The target is an Apea-like HEPN domain-containing protein from Paenibacillaceae: MLIQAFRDRINGFYLGPIKKLNEDNDAFAAGLLCVTTMDVLSRLKSNSEEVRKRYVHWLATEIPEFAQRLPGKKQILADIFYKHFRNGLVHEGRIKDGGQFSYIFGGMITVENRFMIVNPRQLADNIETVFNRYMAEVLTSPEEFQSFSKMIIRDFGAEIARAKRP

The starting binder is an 85-residue minibinder: GDDDDDAIRQFLRKVRTQLREARRLLRRAIRQGNKRAAKFLQAIIEVAQELIDAVGNGDFDDDEDDRFMMEFLLEIIVQVLARFR

This is the structural model for those sequences.
């Protein structure tokens, strides 16, 4: 069906390559693509928020492990991930403040001596689950159907207008 | 070209057909007091109208990616609307 074709497109650009990188134990590259995929997916759910607020809210809401706080602090793991992983990679090509993508721990997130270690294999599994849940919601929720449809119309319209006009 | 214009006109005809059907089903849902169906049907109507407007403004053309996404949105509209027949 055509909704499967959209799933296949997201898989082809993002989830599939992430799986291959994880199979090759390329934790940094897999993690980098996970970060990018979450930018895409968070934008599907909200098109009007600041990038930081959109990304952190989506992450904490859709992957509840990221809603946990550092011991003795109010800051949630989603905010730490955004600041040190997403922004470090997007703006500087590196993970900040001792953060790391690694397969050493079996859990998705481990905090060791204030350093956040994220397993990109586990992260990718969670991203896939969130994506599949979202696609099901598009067909069954008027709010999700409308939000998804308007984002598609808006993004394609803008791209085409720029490409076709001199 | 001329082929692009024909494909766009045919696409718009299909979307307008769904829009008319959605409006018919909305009236039935209202008569039946089915608020959940009415809410979804209203969302379908708004999306279909917005798609018609975007195509009419030249926001889509006949390249492969745009045609895929246009047909994908139409298929979603058709599939969702069929649940209320």
């Amino acid at each position: 069906m055509l909704i499967q074709a959209f799933r296949d497109r997201i898989n082809g650009f993002y989830l599939g390559p992430i799986k291959k990188l994880n199979e090759d134990n390329d934790a940094f590259a897999a993690g980098l693509l996970c970060v990018t995929t979450m930018d895409v997916l968070s934008r599907l759910k909200s098109n009007s928020e600041e990038v930081r607020k959109r990304y952190v809210h989506w992450l904490a809401t859709e992957i509840p492990e990221f809603a946990q706080r550092l011991p003795g602090k109010k800051q949630i793991l989603a905010d730490i991930f955004y600041k040190h992983f997403r922004n470090g990679l997007v703006h500087e090509g590196r993970i900040k403040d001792g953060g790391q993508f690694s397969y050493i721990f079996g859990g998705m997130i481990t905090v060791e001596n204030r350093f956040m270690i994220v397993n990109p294999r586990q992260l990718a599994d969670n991203i896939e689950t969130v994506f599949n849940r979202y696609m099901a919601e598009v067909l069954t929720s008027p709010e999700e159907f409308q939000s998804f449809s308007k984002m598609i119309i808006r993004d394609f319209g803008a791209e085409i207008a720029r490409a076709k006009r001199p | 070209g001329d082929d692009d214009d024909d494909a766009i006109r045919q696409f718009l005809r299909k979307v307008r057909t769904q829009l008319r059907e959605a409006r018919r089903l909305l009236r039935r849902a209202i008569r039946q007091g089915n608020k959940r169906a009415a809410k979804f049907l209203q969302a379908i109507i708004e999306v279909a109208q917005e798609l018609i407007d975007a195509v009419g403004n030249g926001d889509f053309d006949d390249d492969e990616d745009d045609r895929f996404m246009m047909e994908f949105l139409l298929e979603i509209i058709v599939q969702v609307l069929a649940r209320f027949r």

The site is a largely helical target surface, with hydrophobic residues such as Leu2, Leu139, Phe145 and Ile153 bordered by charged ones. The binder meets it with helix 2, helix 3 and the loop between them. Below, residues 39 to 83 are the binder's, and all others are the target's. Every structure and binding effect here is computed, not measured. Each design mutates the baseline, the best binder so far.

## Design 1

Q: Phe40 in helix 2 covers Leu139 through Pro142 and Phe145, loop residue Asp59 touches Gly157, and Met69 in helix 3 meets Phe6, Ile152 and Phe156. Would Phe40 to Trp, Asp59 to Gln and Met69 to Phe change predicted binding?

A: Yes, it strengthens, and this becomes the baseline. Trp40 covers the same patch, Gln59 hydrogen-bonds to the Ile153 backbone, and Phe69 trades Phe6 for Arg9 and Ile160. Larger rings may bury more surface, though no mutation can be credited alone.

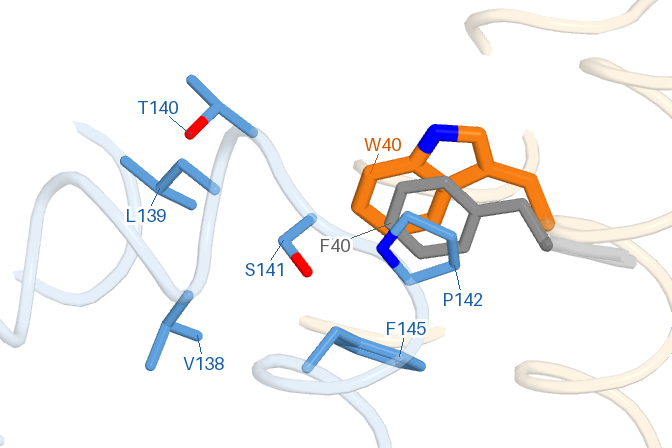
Phe40 to Trp near Leu139, Pro142 and Phe145, with the old side chain gray, the new orange and target residues blue. In every panel, a dashed line is a polar contact in that particular model; some don't hold up in repeat predictions, and the text doesn't count them.

## Design 2

Q: In the loop, Gln59 bonds to the Ile153 backbone and Phe60 rests on Ile153 and Gly157. How does Gln59 to Lys with Phe60 to Tyr fare in the prediction?

A: It fares worse. Lys59 only grazes Ile153 and Arg154, and Tyr60 finds no steady partner. Placing lysine near the positive Arg154 may unsettle the loop.

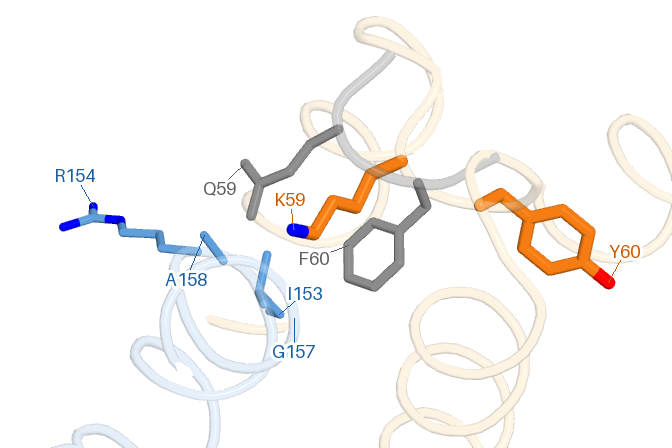
Gln59 to Lys and Phe60 to Tyr beside Ile153, Arg154 and Gly157.

## Design 3

Q: Glu50 in helix 2 pairs with Lys150, Phe60 lies on Ile153 and Gly157, and Asp66 in helix 3 brushes Gly157. Where does predicted binding stand with Glu50 to Tyr, Phe60 to Asn and Asp66 to Glu?

A: Behind the baseline. Tyr50 still packs on Lys150 and Ile153 but cannot form a salt bridge. Asn60 and Glu66 make no lasting contact, and Gln59 loses its bond. The lost charge pair and looser loop probably both matter.

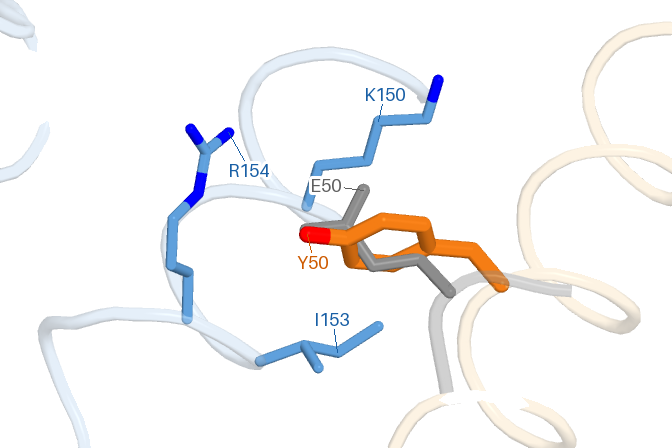
Glu50 to Tyr beside Lys150, Ile153 and Arg154.

## Design 4

Q: Ala43 in helix 2 sits against Pro142 and Gln146, and Gln59 bonds to Ile153. With Ala43 to Leu and Gln59 to Phe, does the modelled binder hold on differently?

A: Yes, it holds far less well. Leu43 keeps the same neighbors and Phe59 touches Gly157, but the binder shifts and Glu46 loses Gln146 and Lys150. Leucine may be too bulky for this close approach.

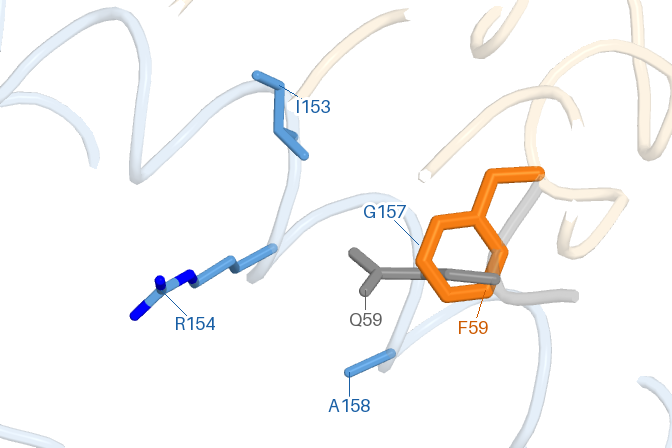
Gln59 to Phe near Ile153, Arg154 and Gly157.

## Design 5

Q: Ala43 touches Pro142 and Gln146, while nearby Glu46 hydrogen-bonds to Gln146 and pairs with Lys150. Is predicted binding gained or reduced with Ala43 to Pro and Glu46 to Asp?

A: Reduced. Pro43 loses Pro142, and Asp46 keeps its hydrogen bond but not the salt bridge. Aspartate is probably too short, and proline may distort helix 2.

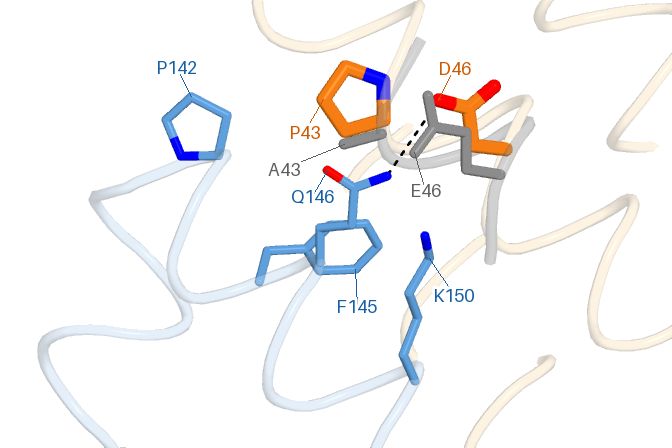
Ala43 to Pro and Glu46 to Asp facing Pro142, Gln146 and Lys150.

## Design 6

Q: Loop residue Asp63 grazes Lys164, and Phe68 in helix 3 lies on Ala5 and Arg9. Is Asp63 to Thr with Phe68 to Glu a predicted upgrade or downgrade?

A: A downgrade. Thr63 has no stable contact. Glu68 forms a salt bridge with Arg9, but Phe69 loses Arg9 and Ile160. An exposed charge pair may not repay the lost packing.

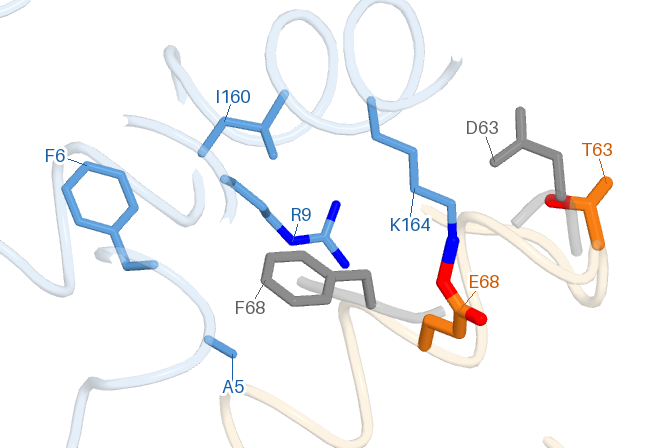
Phe68 to Glu and Asp63 to Thr, with Ala5, Arg9 and Lys164.

## Design 7

Q: Gln59 bonds to Ile153, and Ile76 in helix 3 touches Ile3 and Phe145. Would Gln59 to Leu and Ile76 to Leu alter predicted binding?

A: Essentially no, so the baseline stays. Leu76 reaches Leu2, Val138, Phe145 and Phe148, while Leu59 rests on Gly157 without a hydrogen bond. Broader packing may offset the lost bond.

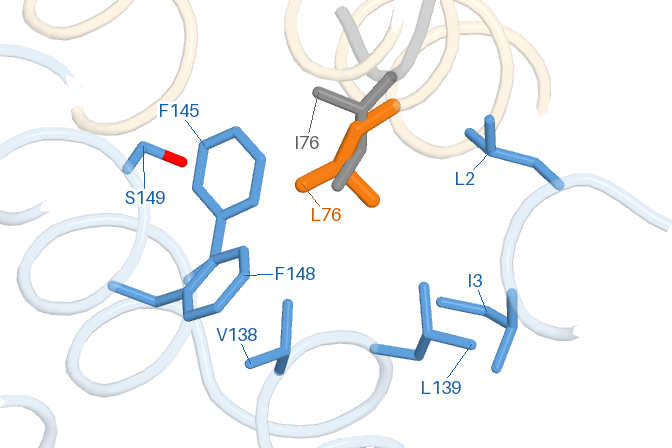
Ile76 to Leu among Leu2, Val138, Phe145 and Phe148.

## Design 8

Q: Ile44 in helix 2 leans on Phe145, and Asp63 brushes Lys164. How does Ile44 to Thr with Asp63 to Thr fare in the model?

A: It fares worse. Thr44 hardly reaches Phe145, Thr63 finds no partner, and the salt bridge from Lys39 to Glu143 disappears. A smaller, polar side chain likely covers the Phe145 ring poorly.

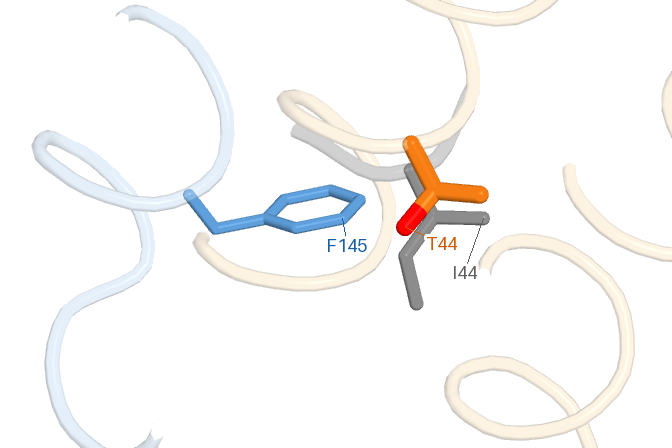
Ile44 to Thr beside Phe145.

## Design 9

Q: Ala54 in helix 2 grazes Ile153. In helix 3, Asp65 pairs with Arg9 and touches Ile160, and Asp66 brushes Gly157. Where do Ala54 to Ile, Asp65 to Ser and Asp66 to Ser leave predicted binding?

A: Far behind the baseline. Ile54 gains packing on Ile153 and Gly157, but the serines make only glancing contact, and the salt bridges of Asp65 and Glu46 are gone. Crowding at 54 and lost charge are both plausible causes.

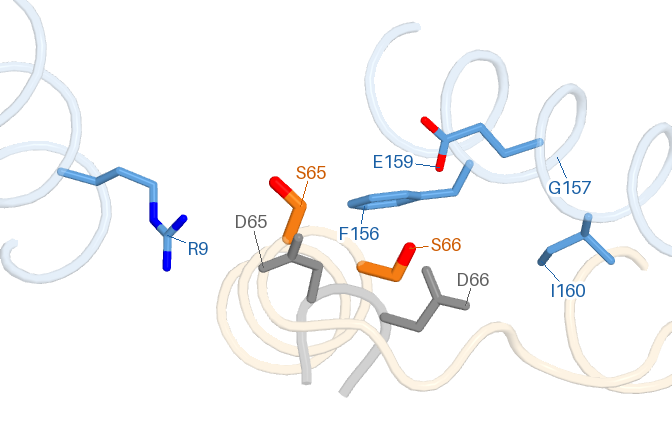
Asp65 to Ser and Asp66 to Ser near Arg9, Phe156 and Glu159.

## Design 10

Q: Leu51 in helix 2 packs against Ile153, and Ile76 against Ile3 and Phe145. With Leu51 to Ala and Ile76 to Phe, does the modelled hold change?

A: Yes, it improves, and both mutations join the baseline. Phe76 spans Leu2, Ile3, Leu139, Phe145 and Phe148, while Ala51 scarcely touches Ile153. The binder shifts, bringing Phe69 onto Leu2 and Ile153 and parting Asp65 from Arg9. The ring probably fills the hydrophobic patch better, and alanine may leave room for the move.

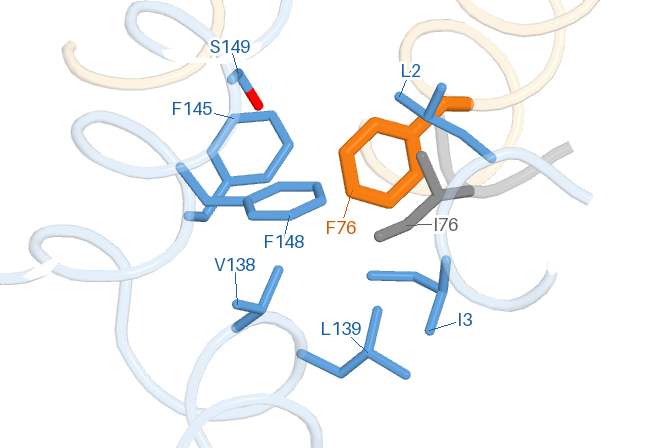
Ile76 to Phe among Leu2, Ile3, Leu139, Phe145 and Phe148.

## Design 11

Q: Lys39 skims Pro142 and Glu143, Trp40 covers Leu139 through Pro142 and Phe145, and Ala43 meets Pro142, Phe145 and Gln146. Is predicted binding gained or reduced with Lys39 to Val, Trp40 to Tyr and Ala43 to Thr?

A: Greatly reduced. No reliable placement of the binder emerges, so contacts cannot explain the result. Valine and threonine are β-branched and may strain helix 2, and threonine may crowd position 43.

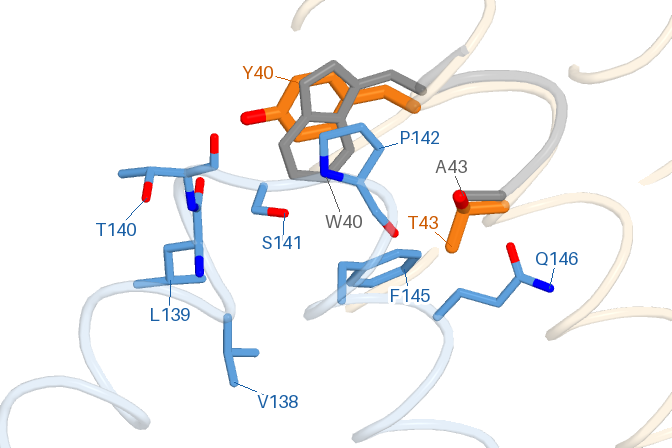
Trp40 to Tyr and Ala43 to Thr, overlaid on the baseline pose near Pro142, Phe145 and Gln146.

## Design 12

Q: Along helix 2, Glu46 pairs with Lys150, Val47 nestles against Phe145, Gln146 and Ser149, and Ala54 grazes Ile153. Are Glu46 to Lys, Val47 to Met and Ala54 to Val together a predicted upgrade or downgrade?

A: A large downgrade, with the binding mode left uncertain. Lys46 could repel Lys150, and the other two mutations add bulk where space may be short.

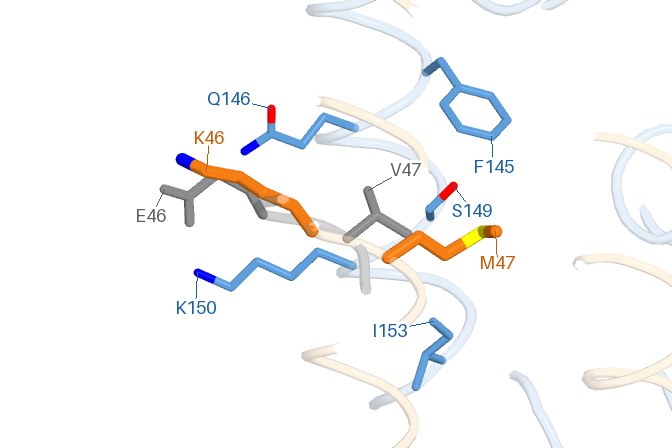
Val47 to Met and Glu46 to Lys, with Phe145, Ser149 and Lys150.

## Design 13

Q: Val47 lies on Phe145, Gln146 and Ser149, Glu50 now pairs with Arg154, and Phe69 touches Leu2, Ile152, Ile153 and Gly157. Would Val47 to Ile, Glu50 to Trp and Phe69 to Met change predicted binding?

A: Yes, it weakens sharply, and no dependable pose remains. Tryptophan cannot replace the charge pair, and methionine may fill less of the space around 69, but the cause is unresolved.

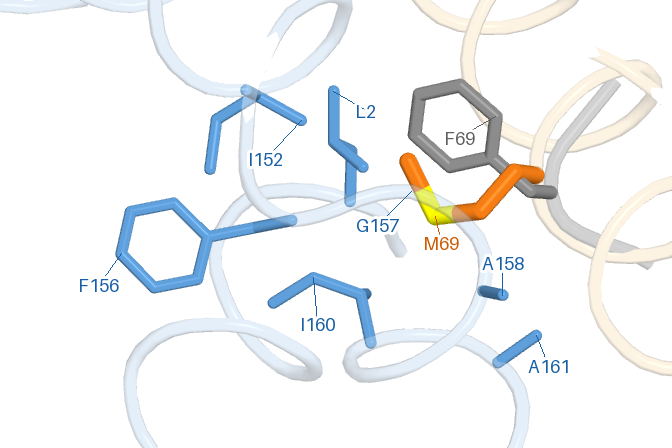
Phe69 to Met, overlaid on the baseline pose near Leu2, Ile152 and Gly157.

## Design 14

Q: Trp40 covers the patch around Pro142, and Glu50 touches Lys150 and Ile153 while pairing with Arg154. How does Trp40 to Asn with Glu50 to Ala fare computationally?

A: It fares far worse, without a trustworthy docked structure. Removing a broad ring and a salt bridge together probably weakens helix 2's grip at separate points.

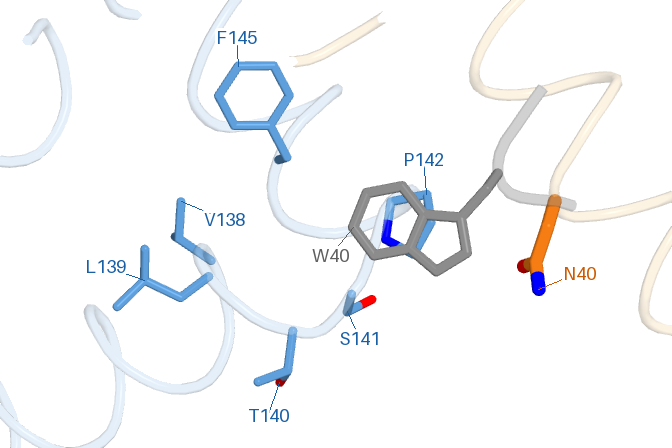
Trp40 to Asn near Leu139, Pro142 and Phe145.

## Design 15

Q: Phe60 and Asp63 currently have no steady target contact, and Phe68 rests on Arg165. Where does predicted binding stand with Phe60 to Tyr, Asp63 to Asn and Phe68 to His?

A: Ahead of the baseline, and all three are kept. Tyr60 hydrogen-bonds to the Ile153 backbone and packs on Gly157, and Gln59 gains a bond to the Arg154 backbone. Asn63 stays clear of the target, and His68 only brushes Ala161, so loop anchoring is the likely benefit. Tyr60 made no such bond in design 2, which had Lys59 and the earlier pose.

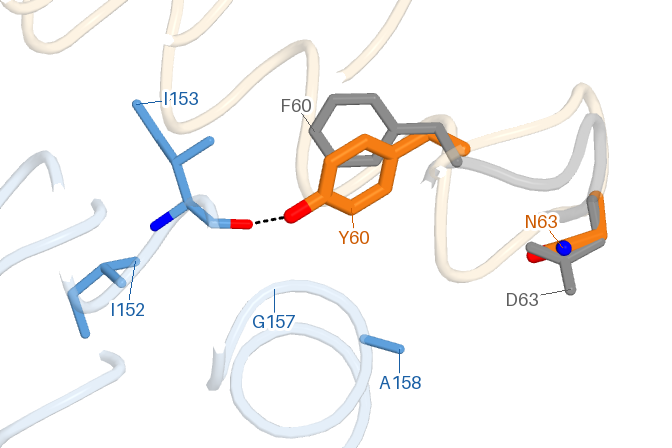
Phe60 to Tyr and Asp63 to Asn, with Ile152, Ile153 and Gly157.

## What the target favors

The best design combines the mutations of designs 1, 10 and 15, and is predicted to bind far better than the start: GDDDDDAIRQFLRKVRTQLREARRLLRRAIRQGNKRAAKWLQAIIEVAQEAIDAVGNGQYDDNEDDRHFMEFLLEFIVQVLARFR

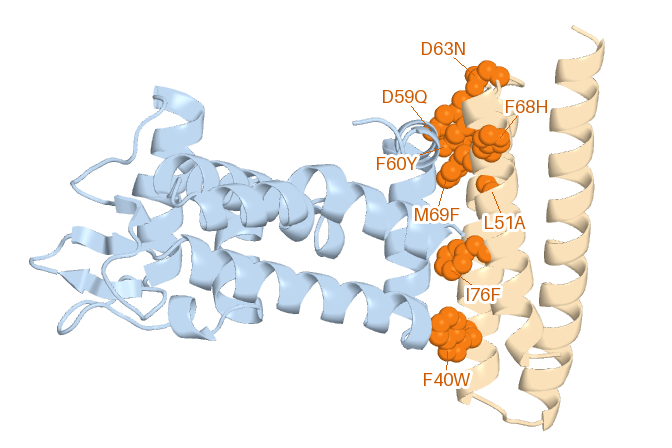
The final complex, with the target pale blue, the binder pale orange and the mutated side chains as orange spheres.

The predictions favor aromatic side chains on the hydrophobic patches: Trp40 over Leu139 through Pro142, Phe76 against Leu2, Phe145 and Phe148, and Phe69 against Ile152 and Ile153. Compact, nonpolar Ala43, Ile44 and Val47 suit the surface around Phe145, with small alanines at 51 and 54.

At the rim, they favor acids: Glu46 for Lys150, Glu50 for Arg154, and Asp65 for Arg162 and Arg165. In the loop, Gln59 and Tyr60 donate hydrogen bonds to the target backbone around Ile153.

Since mutations always come in groups, the cautions are inferences. The predictions disfavor enlarging 43, 47 or 54, proline in helix 2, small polar residues at 40 or 44, and removing, shortening or reversing the acids that face the target's lysine and arginines.